# Designing a minibinder for a Lawsonia intracellularis protein

The target is a *Lawsonia intracellularis* protein labelled NA, or possibly one domain of it.

Target sequence: MSSQYFQQIMEDFFKELGIESYKQPELTYVLTAQDFGEIIIAEQPTQWVTLLAQIGEKPFDSSILWYQDILIENSLLDKATPKPSLGLIGKTLIQNAQLPLEYLTLQLLKQWIEFFLKIAVENQKRFIVNWKENV

Starting minibinder: SNVLALFDKRNGTATVTDLDTGEETEYEADADKSEKLSSTKYRFVLNRIGGDPDDPDDVLYILRIKLPN

Predicted starting complex, target first:
Amino acid sequence: MSSQYFQQIMEDFFKELGIESYKQPELTYVLTAQDFGEIIIAEQPTQWVTLLAQIGEKPFDSSILWYQDILIENSLLDKATPKPSLGLIGKTLIQNAQLPLEYLTLQLLKQWIEFFLKIAVENQKRFIVNWKENV
Amino acid sequence: SNVLALFDKRNGTATVTDLDTGEETEYEADADKSEKLSSTKYRFVLNRIGGDPDDPDDVLYILRIKLPN
């Protein structure tokens, strides 16, 4: 069951978007960004909030360099803003980021989702749609 | 527990992976309980495959929302 604090933040978030929310235990929230796809928001593990997005499937004709560039992208955090991590489940490239629930506010959540989505769109272009071996 | 849930809206399914063991638990949408709430909002109720739909531990709730653009 999600904590009451997380549920309240999500209710406030949807209220600001003009979307009626429902108080239900065990909710995972899926947000659809029209120009990208879906972002998953959940309290997982307990006291941590996770953002997750599927970036896309490994391009058919991509080589070992595709994996190498993903690892390079993960190697260091941006000095000004922590970057989301990239990972693989099978051939599906995923992006994730986590924050402790106790640090999360509505304002931070809005900024975090906006940043997360920006990076997800960039990664989709770089690694899926426009993948080139010499990038 | 340290788990990762992936939702496939196309098929109405979700897979929860235990990251410590690699074990996967699969869920499928219950068409009778799932509901389109508005033009921008859909609630999925997903039952664990092989589970008890009356056991809250075997049910997953997902609220899908289209963001304004």
């Amino acid at each position: 069951m999600s904590s009451q604090y997380f549920q309240q933040i999500m209710e406030d978030f949807f209220k600001e978007l003009g979307i009626e929310s429902y108080k239900q235990p065990e909710l995972t929230y899926v947000l659809t960004a029209q120009d990208f796809g879906e972002i998953i928001i959940a309290e997982q593990p307990t006291q941590w909030v996770t953002l997750l997005a599927q970036i896309g499937e490994k391009p058919f004709d991509s080589s070992i360099l595709w994996y190498q560039d993903i690892l390079i992208e993960n190697s260091l955090l941006d000095k000004a803003t922590p970057k989301p991590s990239l990972g693989l489940i099978g051939k599906t490239l995923i992006q994730n980021a986590q924050l402790p629930l106790e640090y999360l506010t509505l304002q931070l959540l809005k900024q975090w989702i906006e940043f997360f989505l920006k990076i997800a769109v960039e990664n989709q272009k770089r690694f899926i749609v426009n993948w080139k071996e010499n990038v | 527990s340290n788990v990762l849930a992936l939702f496939d809206k196309r098929n109405g399914t979700a897979t929860v992976t235990d990251l410590d063991t690699g074990e996967e638990t699969e869920y499928e949408a219950d068409a009778d309980k799932s509901e389109k709430l508005s033009s921008t909002k859909y609630r999925f109720v997903l039952n664990r495959i092989g589970g008890d739909p009356d056991d809250p531990d075997d049910v997953l709730y997902i609220l899908r929302i289209k963001l304004p653009n």

All structures and effects on binding here are computed predictions, not measurements.

## 1. R64->H

Binder R64, in strand 6, rests on target V30, hydrogen-bonds to T32 and forms a salt bridge with E38. The R64->H mutation boosts predicted affinity, and this design becomes the parent sequence.

Histidine keeps the contacts with target V30 and T32 but gives up the salt bridge. Binder F7 now reaches target V30 too, while binder L4 shifts from target L52 and I89 to I40. A compact ring that can still hydrogen-bond may suit this spot better than a long, flexible charge.

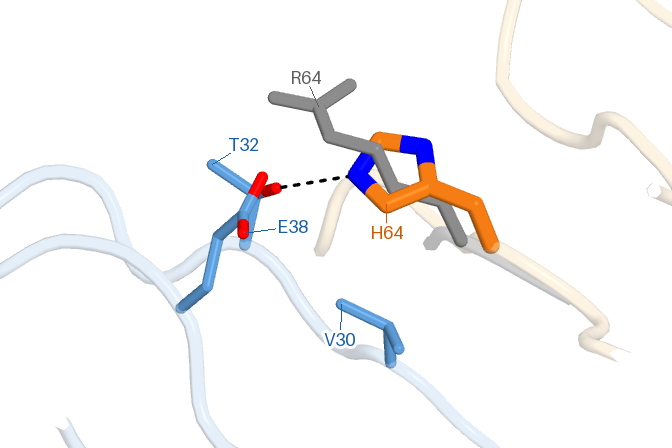
R64->H beside target V30, T32 and E38, with the old side chain in gray, the new one in orange and target residues in blue. Here and below, any dashes link polar atoms that lie close in one sampled model; the text follows the consensus of the predictions, so the two can differ.

## 2. L67->N

Binder L67, in the loop after strand 6, lies against target L31, T32 and A33 and shares a backbone hydrogen bond with T32. The model says L67->N greatly weakens the interface, so the parent sequence stays.

No reliable binding arrangement emerges. Asparagine is close to leucine in size but polar, which suggests the site needs a hydrophobic side chain.

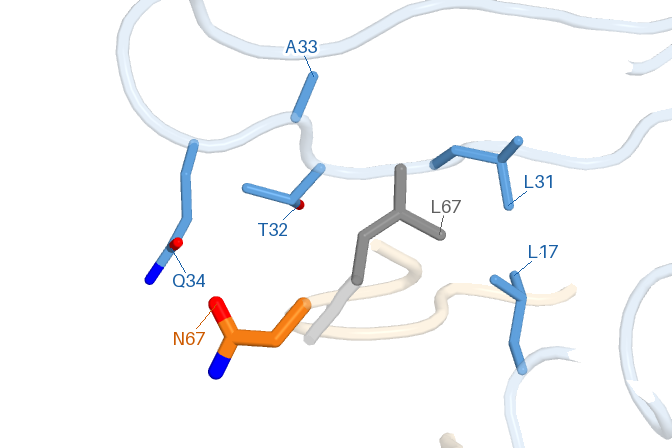
L67->N with target L17, L31, T32, A33 and Q34.

## 3. L63->F and P68->L

Binder L63, in strand 6, contacts target Y22, L27 and Y29, and its backbone pairs with T28 and V30. Binder P68, in the final loop, grazes target L17 and I19. Following these replacements, the complex is predicted to be much less stable, and neither is kept.

The model cannot place this binder with confidence. Phenylalanine may crowd its site, or losing proline may loosen the tail, but the effects cannot be separated.

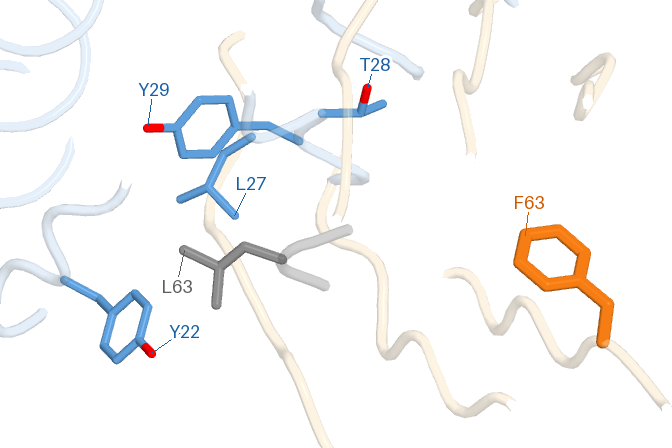
L63->F near target Y22, L27, T28 and Y29, with the variant laid onto the earlier design's pose.

## 4. L67->D

Binder L67, still lying against target L31, T32 and A33, now becomes aspartate. Introduced into this binder, L67->D is a major setback for predicted binding, and leucine stays.

Again there is no trustworthy docked structure. Both a neutral polar group and a charged one have now failed here, probably because each is costly to pull out of water and press against a nonpolar patch.

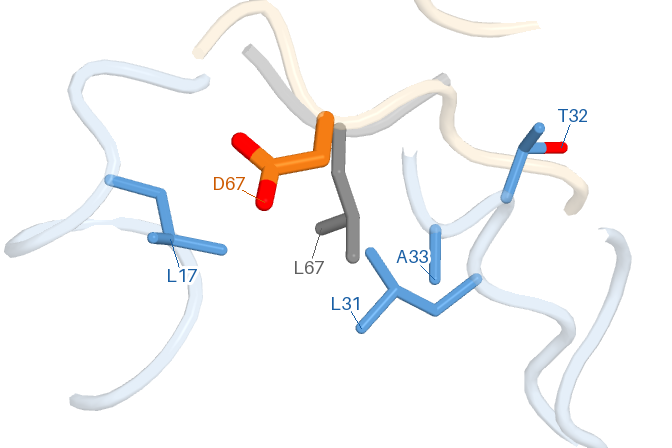
L67->D with target L17, L31, T32 and A33.

## 5. K41->Q and I65->V

Binder K41, in strand 5, touches target I19 and hydrogen-bonds to the E20 backbone. Binder I65, in strand 6, sits against target F14, I19 and L31, with backbone bonds to V30 and T32. For predicted binding, the pair is beneficial, and both enter the parent sequence.

The new residues keep all those contacts, while binder R43 lets go of target Y22. Valine remains hydrophobic and well suited to a strand, but the contacts do not explain the gain.

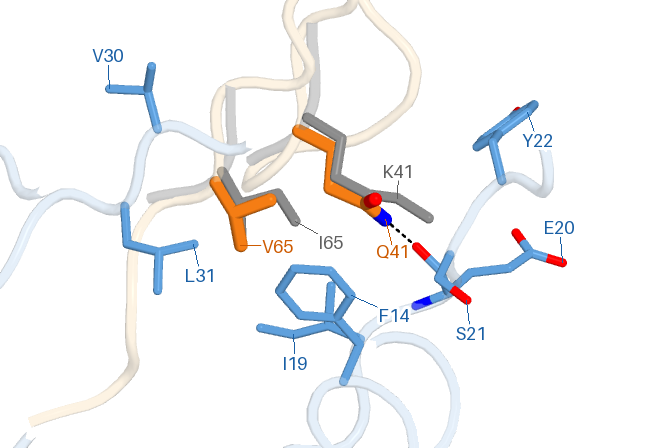
I65->V and K41->Q with target F14, I19, E20, S21, Y22, V30 and L31.

## 6. L6->T and Q41->K

Binder L6, in strand 1, leans on target Q54, while binder Q41 meets target I19 and the E20 backbone. Modelled binding under these replacements is severely impaired, so both are dropped.

Lysine makes the same contacts as glutamine, but threonine only brushes target Q54. Binder K9 loses its salt bridge to target E38, and new hydrogen bonds from binder H64 to target E38 and binder N69 to target Q34 evidently do not compensate. Since earlier parent sequences tolerated lysine, threonine is the likelier cause, though it is not tested alone.

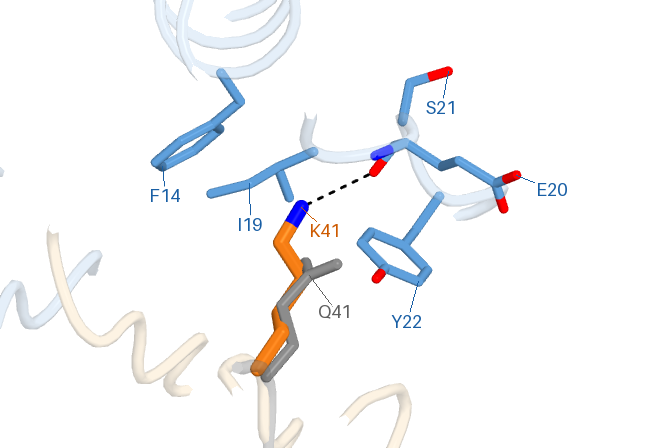
Q41->K with target F14, I19, E20, S21 and Y22.

## 7. H64->Y and V65->E

In strand 6, binder H64 contacts target V30 and T32, and binder V65 faces target F14, I19 and L31. These replacements badly compromise predicted affinity, and the parent sequence is unchanged.

The model finds no convincing complex. Glutamate would put a charge into a hydrophobic cluster, a plausible cause, although the bulkier tyrosine may contribute.

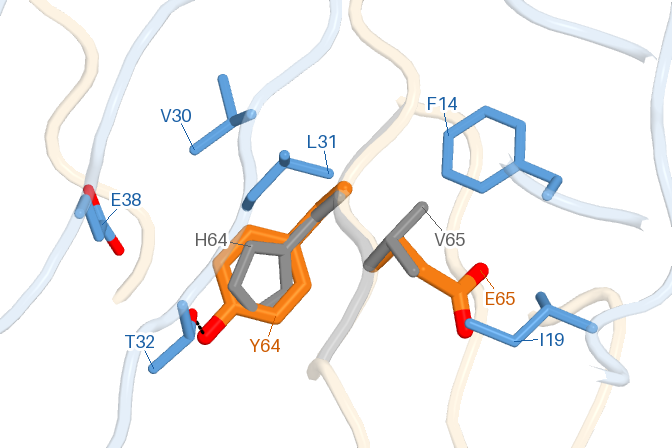
V65->E and H64->Y with target F14, I19, V30, L31, T32 and E38.

## 8. K9->P and E24->G

Binder K9, in the loop after strand 1, forms a salt bridge with target E38. Binder E24, in strand 3, only skims target I89. The model says this pair strengthens the interface, and both are carried forward.

Proline still touches target E38, glycine makes no lasting contact, and binder P68 slips off target L17. Proline may stiffen the loop, or removing glutamate may help near the nonpolar target I89. Either way, the salt bridge looks dispensable.

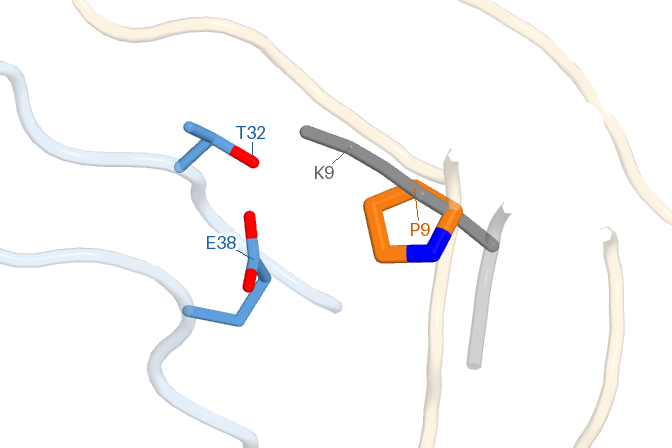
K9->P with target T32 and E38.

## 9. F7->N and N69->L

Binder F7, in strand 1, covers target V30, and the binder's last residue, N69, hydrogen-bonds to target Q34. Following these replacements, the modelled complex is far less stable, and neither is retained.

The new asparagine has no consistent target contact, and leucine merely grazes target Q34. Binder L6 and P9 also lose hold of target Q54 and E38, respectively. The aromatic ring may anchor this stretch of the binder, though the lost terminal hydrogen bond could matter too.

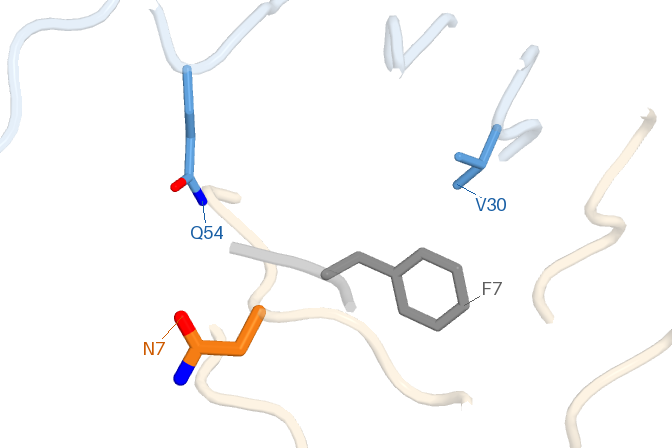
F7->N with target V30 and Q54.

## 10. F7->Q and P68->E

Binder F7 rests on target V30, while binder P68 lightly touches target L17 and I19. Introduced together, the replacements are a large setback for predicted binding, so the parent sequence stands.

Neither new side chain engages the target steadily, and binder L6 and P9 again lose their partners. Seeing this repeat with a different accompanying replacement points toward the loss of phenylalanine, without clearing P68->E.

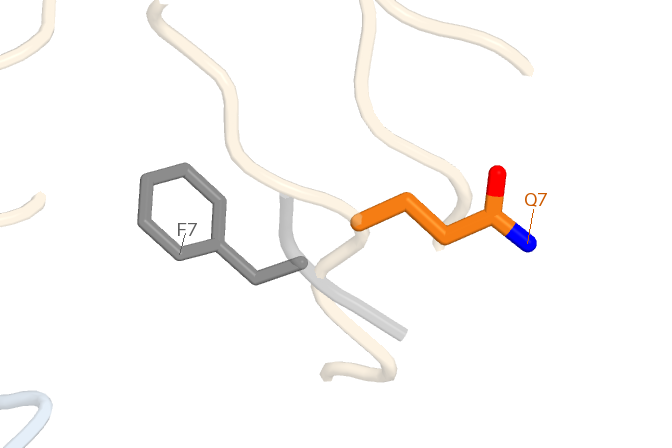
F7->Q, with the old binder laid onto the new pose and no target residue close enough to be drawn.

## 11. R43->K and L63->V

Binder R43, in strand 5, lies against target Q24. Binder L63 contacts target L27 and Y29 from the paired strand. For predicted binding, this combination is strongly detrimental, and it is discarded.

Lysine adds a hydrogen bond to target Q24. Valine keeps the backbone pairing and the contact with target L27, but trades Y29 for Y22. Designs with a larger and a smaller residue here have both fared poorly, hinting that leucine fits best, although each carried another replacement.

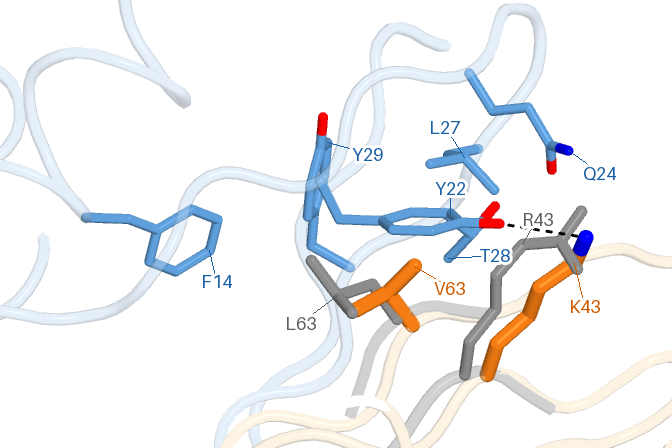
L63->V and R43->K with target F14, Y22, Q24, L27, T28 and Y29.

## 12. Y61->F and I62->V

Early in strand 6, binder Y61 pairs its backbone with target T28, and binder I62 touches target V30. Computed binding under these replacements is impaired, and the parent sequence keeps both original residues.

Those contacts survive, but binder L63 loses target L27 while binder L4 picks up target I94. Trimming a hydroxyl and a methyl group may subtly change how the strand sits, though which matters is unclear.

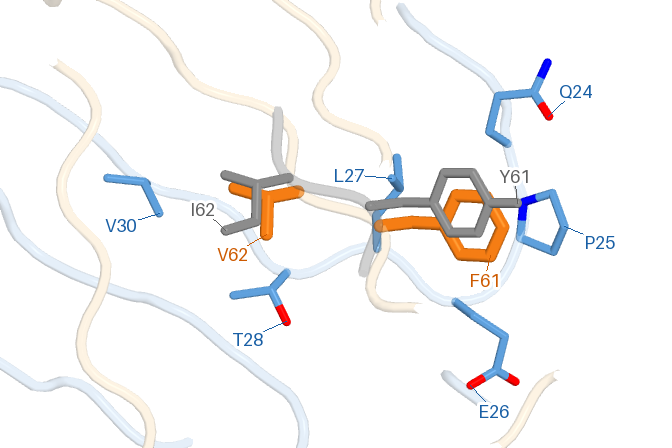
Y61->F and I62->V with target Q24, P25, E26, L27, T28 and V30.

## 13. T17->Y and Q41->A

Binder T17, in strand 2, only just reaches target I89. Binder Q41 touches target I19 and hydrogen-bonds to the E20 backbone. The two replacements boost predicted affinity and join the parent sequence.

Tyrosine settles against target I89, and alanine still touches target I19 without the hydrogen bond. Binder Y61, L63 and P68 gain target L27, F14 and L17, respectively, while binder V65 loses target L31. The ring may add useful hydrophobic surface, or alanine may let the binder sit closer.

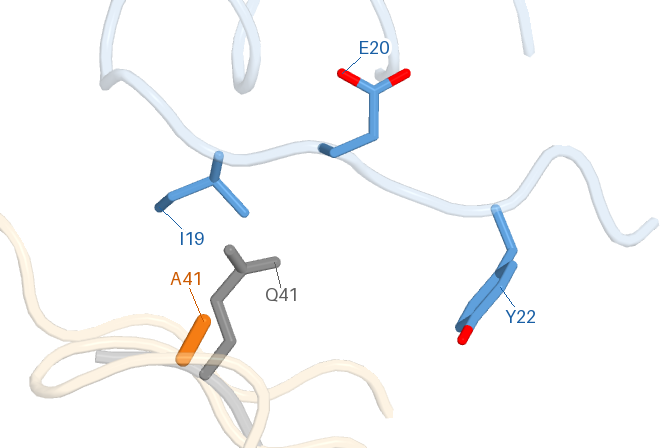
Q41->A with target I19, E20 and Y22.

## 14. L6->Y and H64->I

Binder L6 contacts target Q54, while binder H64 rests on target V30 and hydrogen-bonds to T32. The model says this pair weakens the interface, so neither is adopted.

Tyrosine still meets target Q54. Isoleucine keeps target V30 but cannot make the side-chain bond to T32, a possible reason for the decline. Binder L4 also moves from target L52 and I89 to T28 and I40, perhaps nudged by the larger ring nearby.

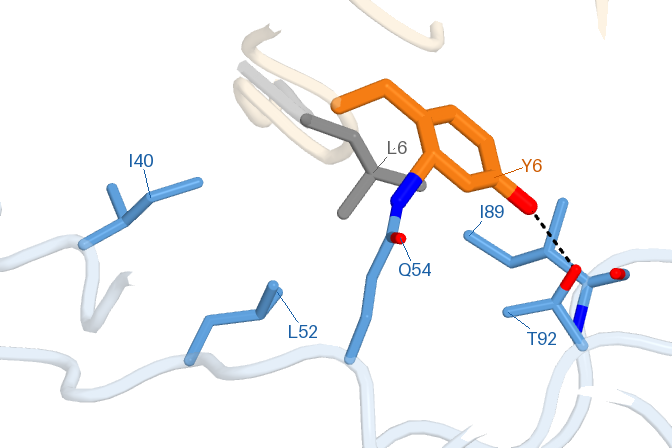
L6->Y with target I40, L52, Q54, I89 and T92.

## 15. V3->F and P9->S

Binder V3, in strand 1, has only a glancing contact with target Q44, and binder P9 sits against target E38. Following these replacements, the complex is predicted to be less stable, and the parent sequence is retained.

Phenylalanine's backbone bonds to target Q44, and serine bonds to target E38 through both backbone and side chain. These gains do not explain the result, but losing proline's rigidity might.

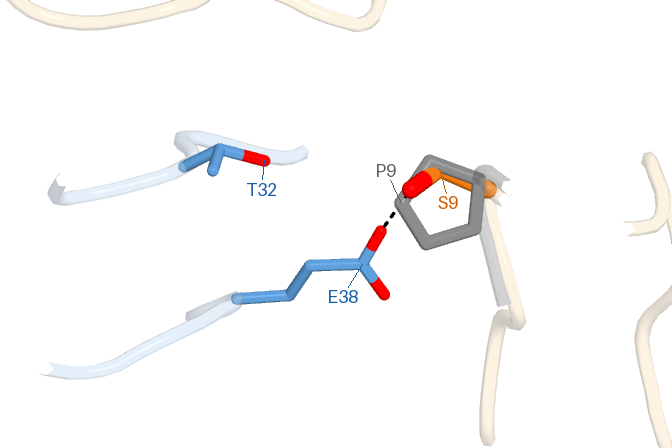
P9->S with target T32 and E38.

## 16. F7->D and Y61->E

Binder F7 covers target V30. Binder Y61 now lies along target Q24, E26 and L27, with its backbone bonded to T28. Introduced into this binder, the pair is a severe setback for predicted binding and is not kept.

Aspartate leaves target V30 and only brushes Q54. Glutamate retains just the backbone bond, and its charge may repel target E26. This is consistent with both aromatic rings providing packing that acidic side chains cannot.

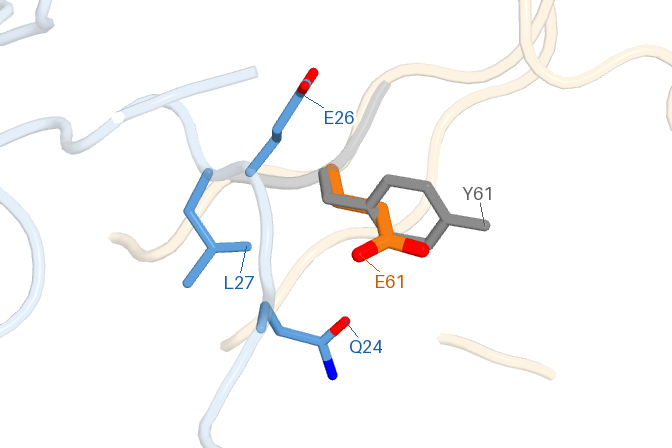
Y61->E with target Q24, E26 and L27.

## What the target wants

The best design overall is design 13, which carries K9->P, T17->Y, E24->G, K41->A, R64->H and I65->V relative to the start. It is predicted to bind far better than the starting binder, with a confidently modelled interface.

Final minibinder: SNVLALFDPRNGTATVYDLDTGEGTEYEADADKSEKLSSTAYRFVLNRIGGDPDDPDDVLYILHVKLPN

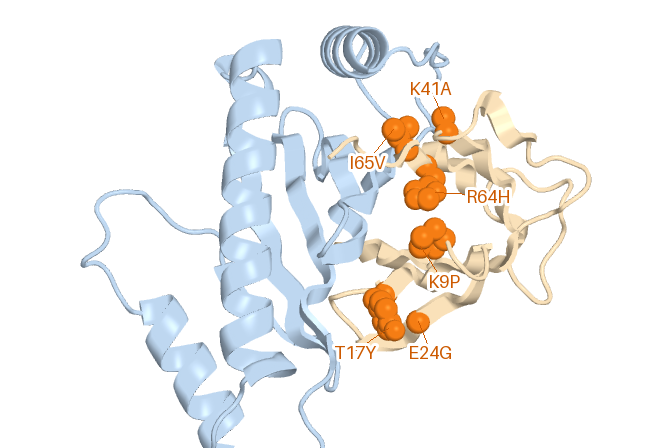
The whole final complex, with the target in pale blue, the binder in pale orange and side chains that differ from the start as orange spheres.

The predictions favor a binder whose strand 6 and following loop pair, backbone to backbone, with target T28, V30 and T32. Along that stretch, they favor binder Y61 beside target L27, I62 on target V30, L63 against target F14, L27 and Y29, and a small hydrophobe such as V65 against target F14 and I19. Single replacements give the clearest evidence: histidine is preferred to arginine at binder position 64, and leucine to asparagine or aspartate at 67.

Around this core, with less certainty because the replacements came in pairs, the favored binder has F7 over target V30, L6 by target Q54, Y17 on target I89, proline at 9 and alanine at 41.

The predictions argue against polar or charged side chains at binder positions 7, 65 and 67, and against resizing binder L63. Extra polar contacts are no guarantee either: the best design has given up both starting salt bridges to target E38.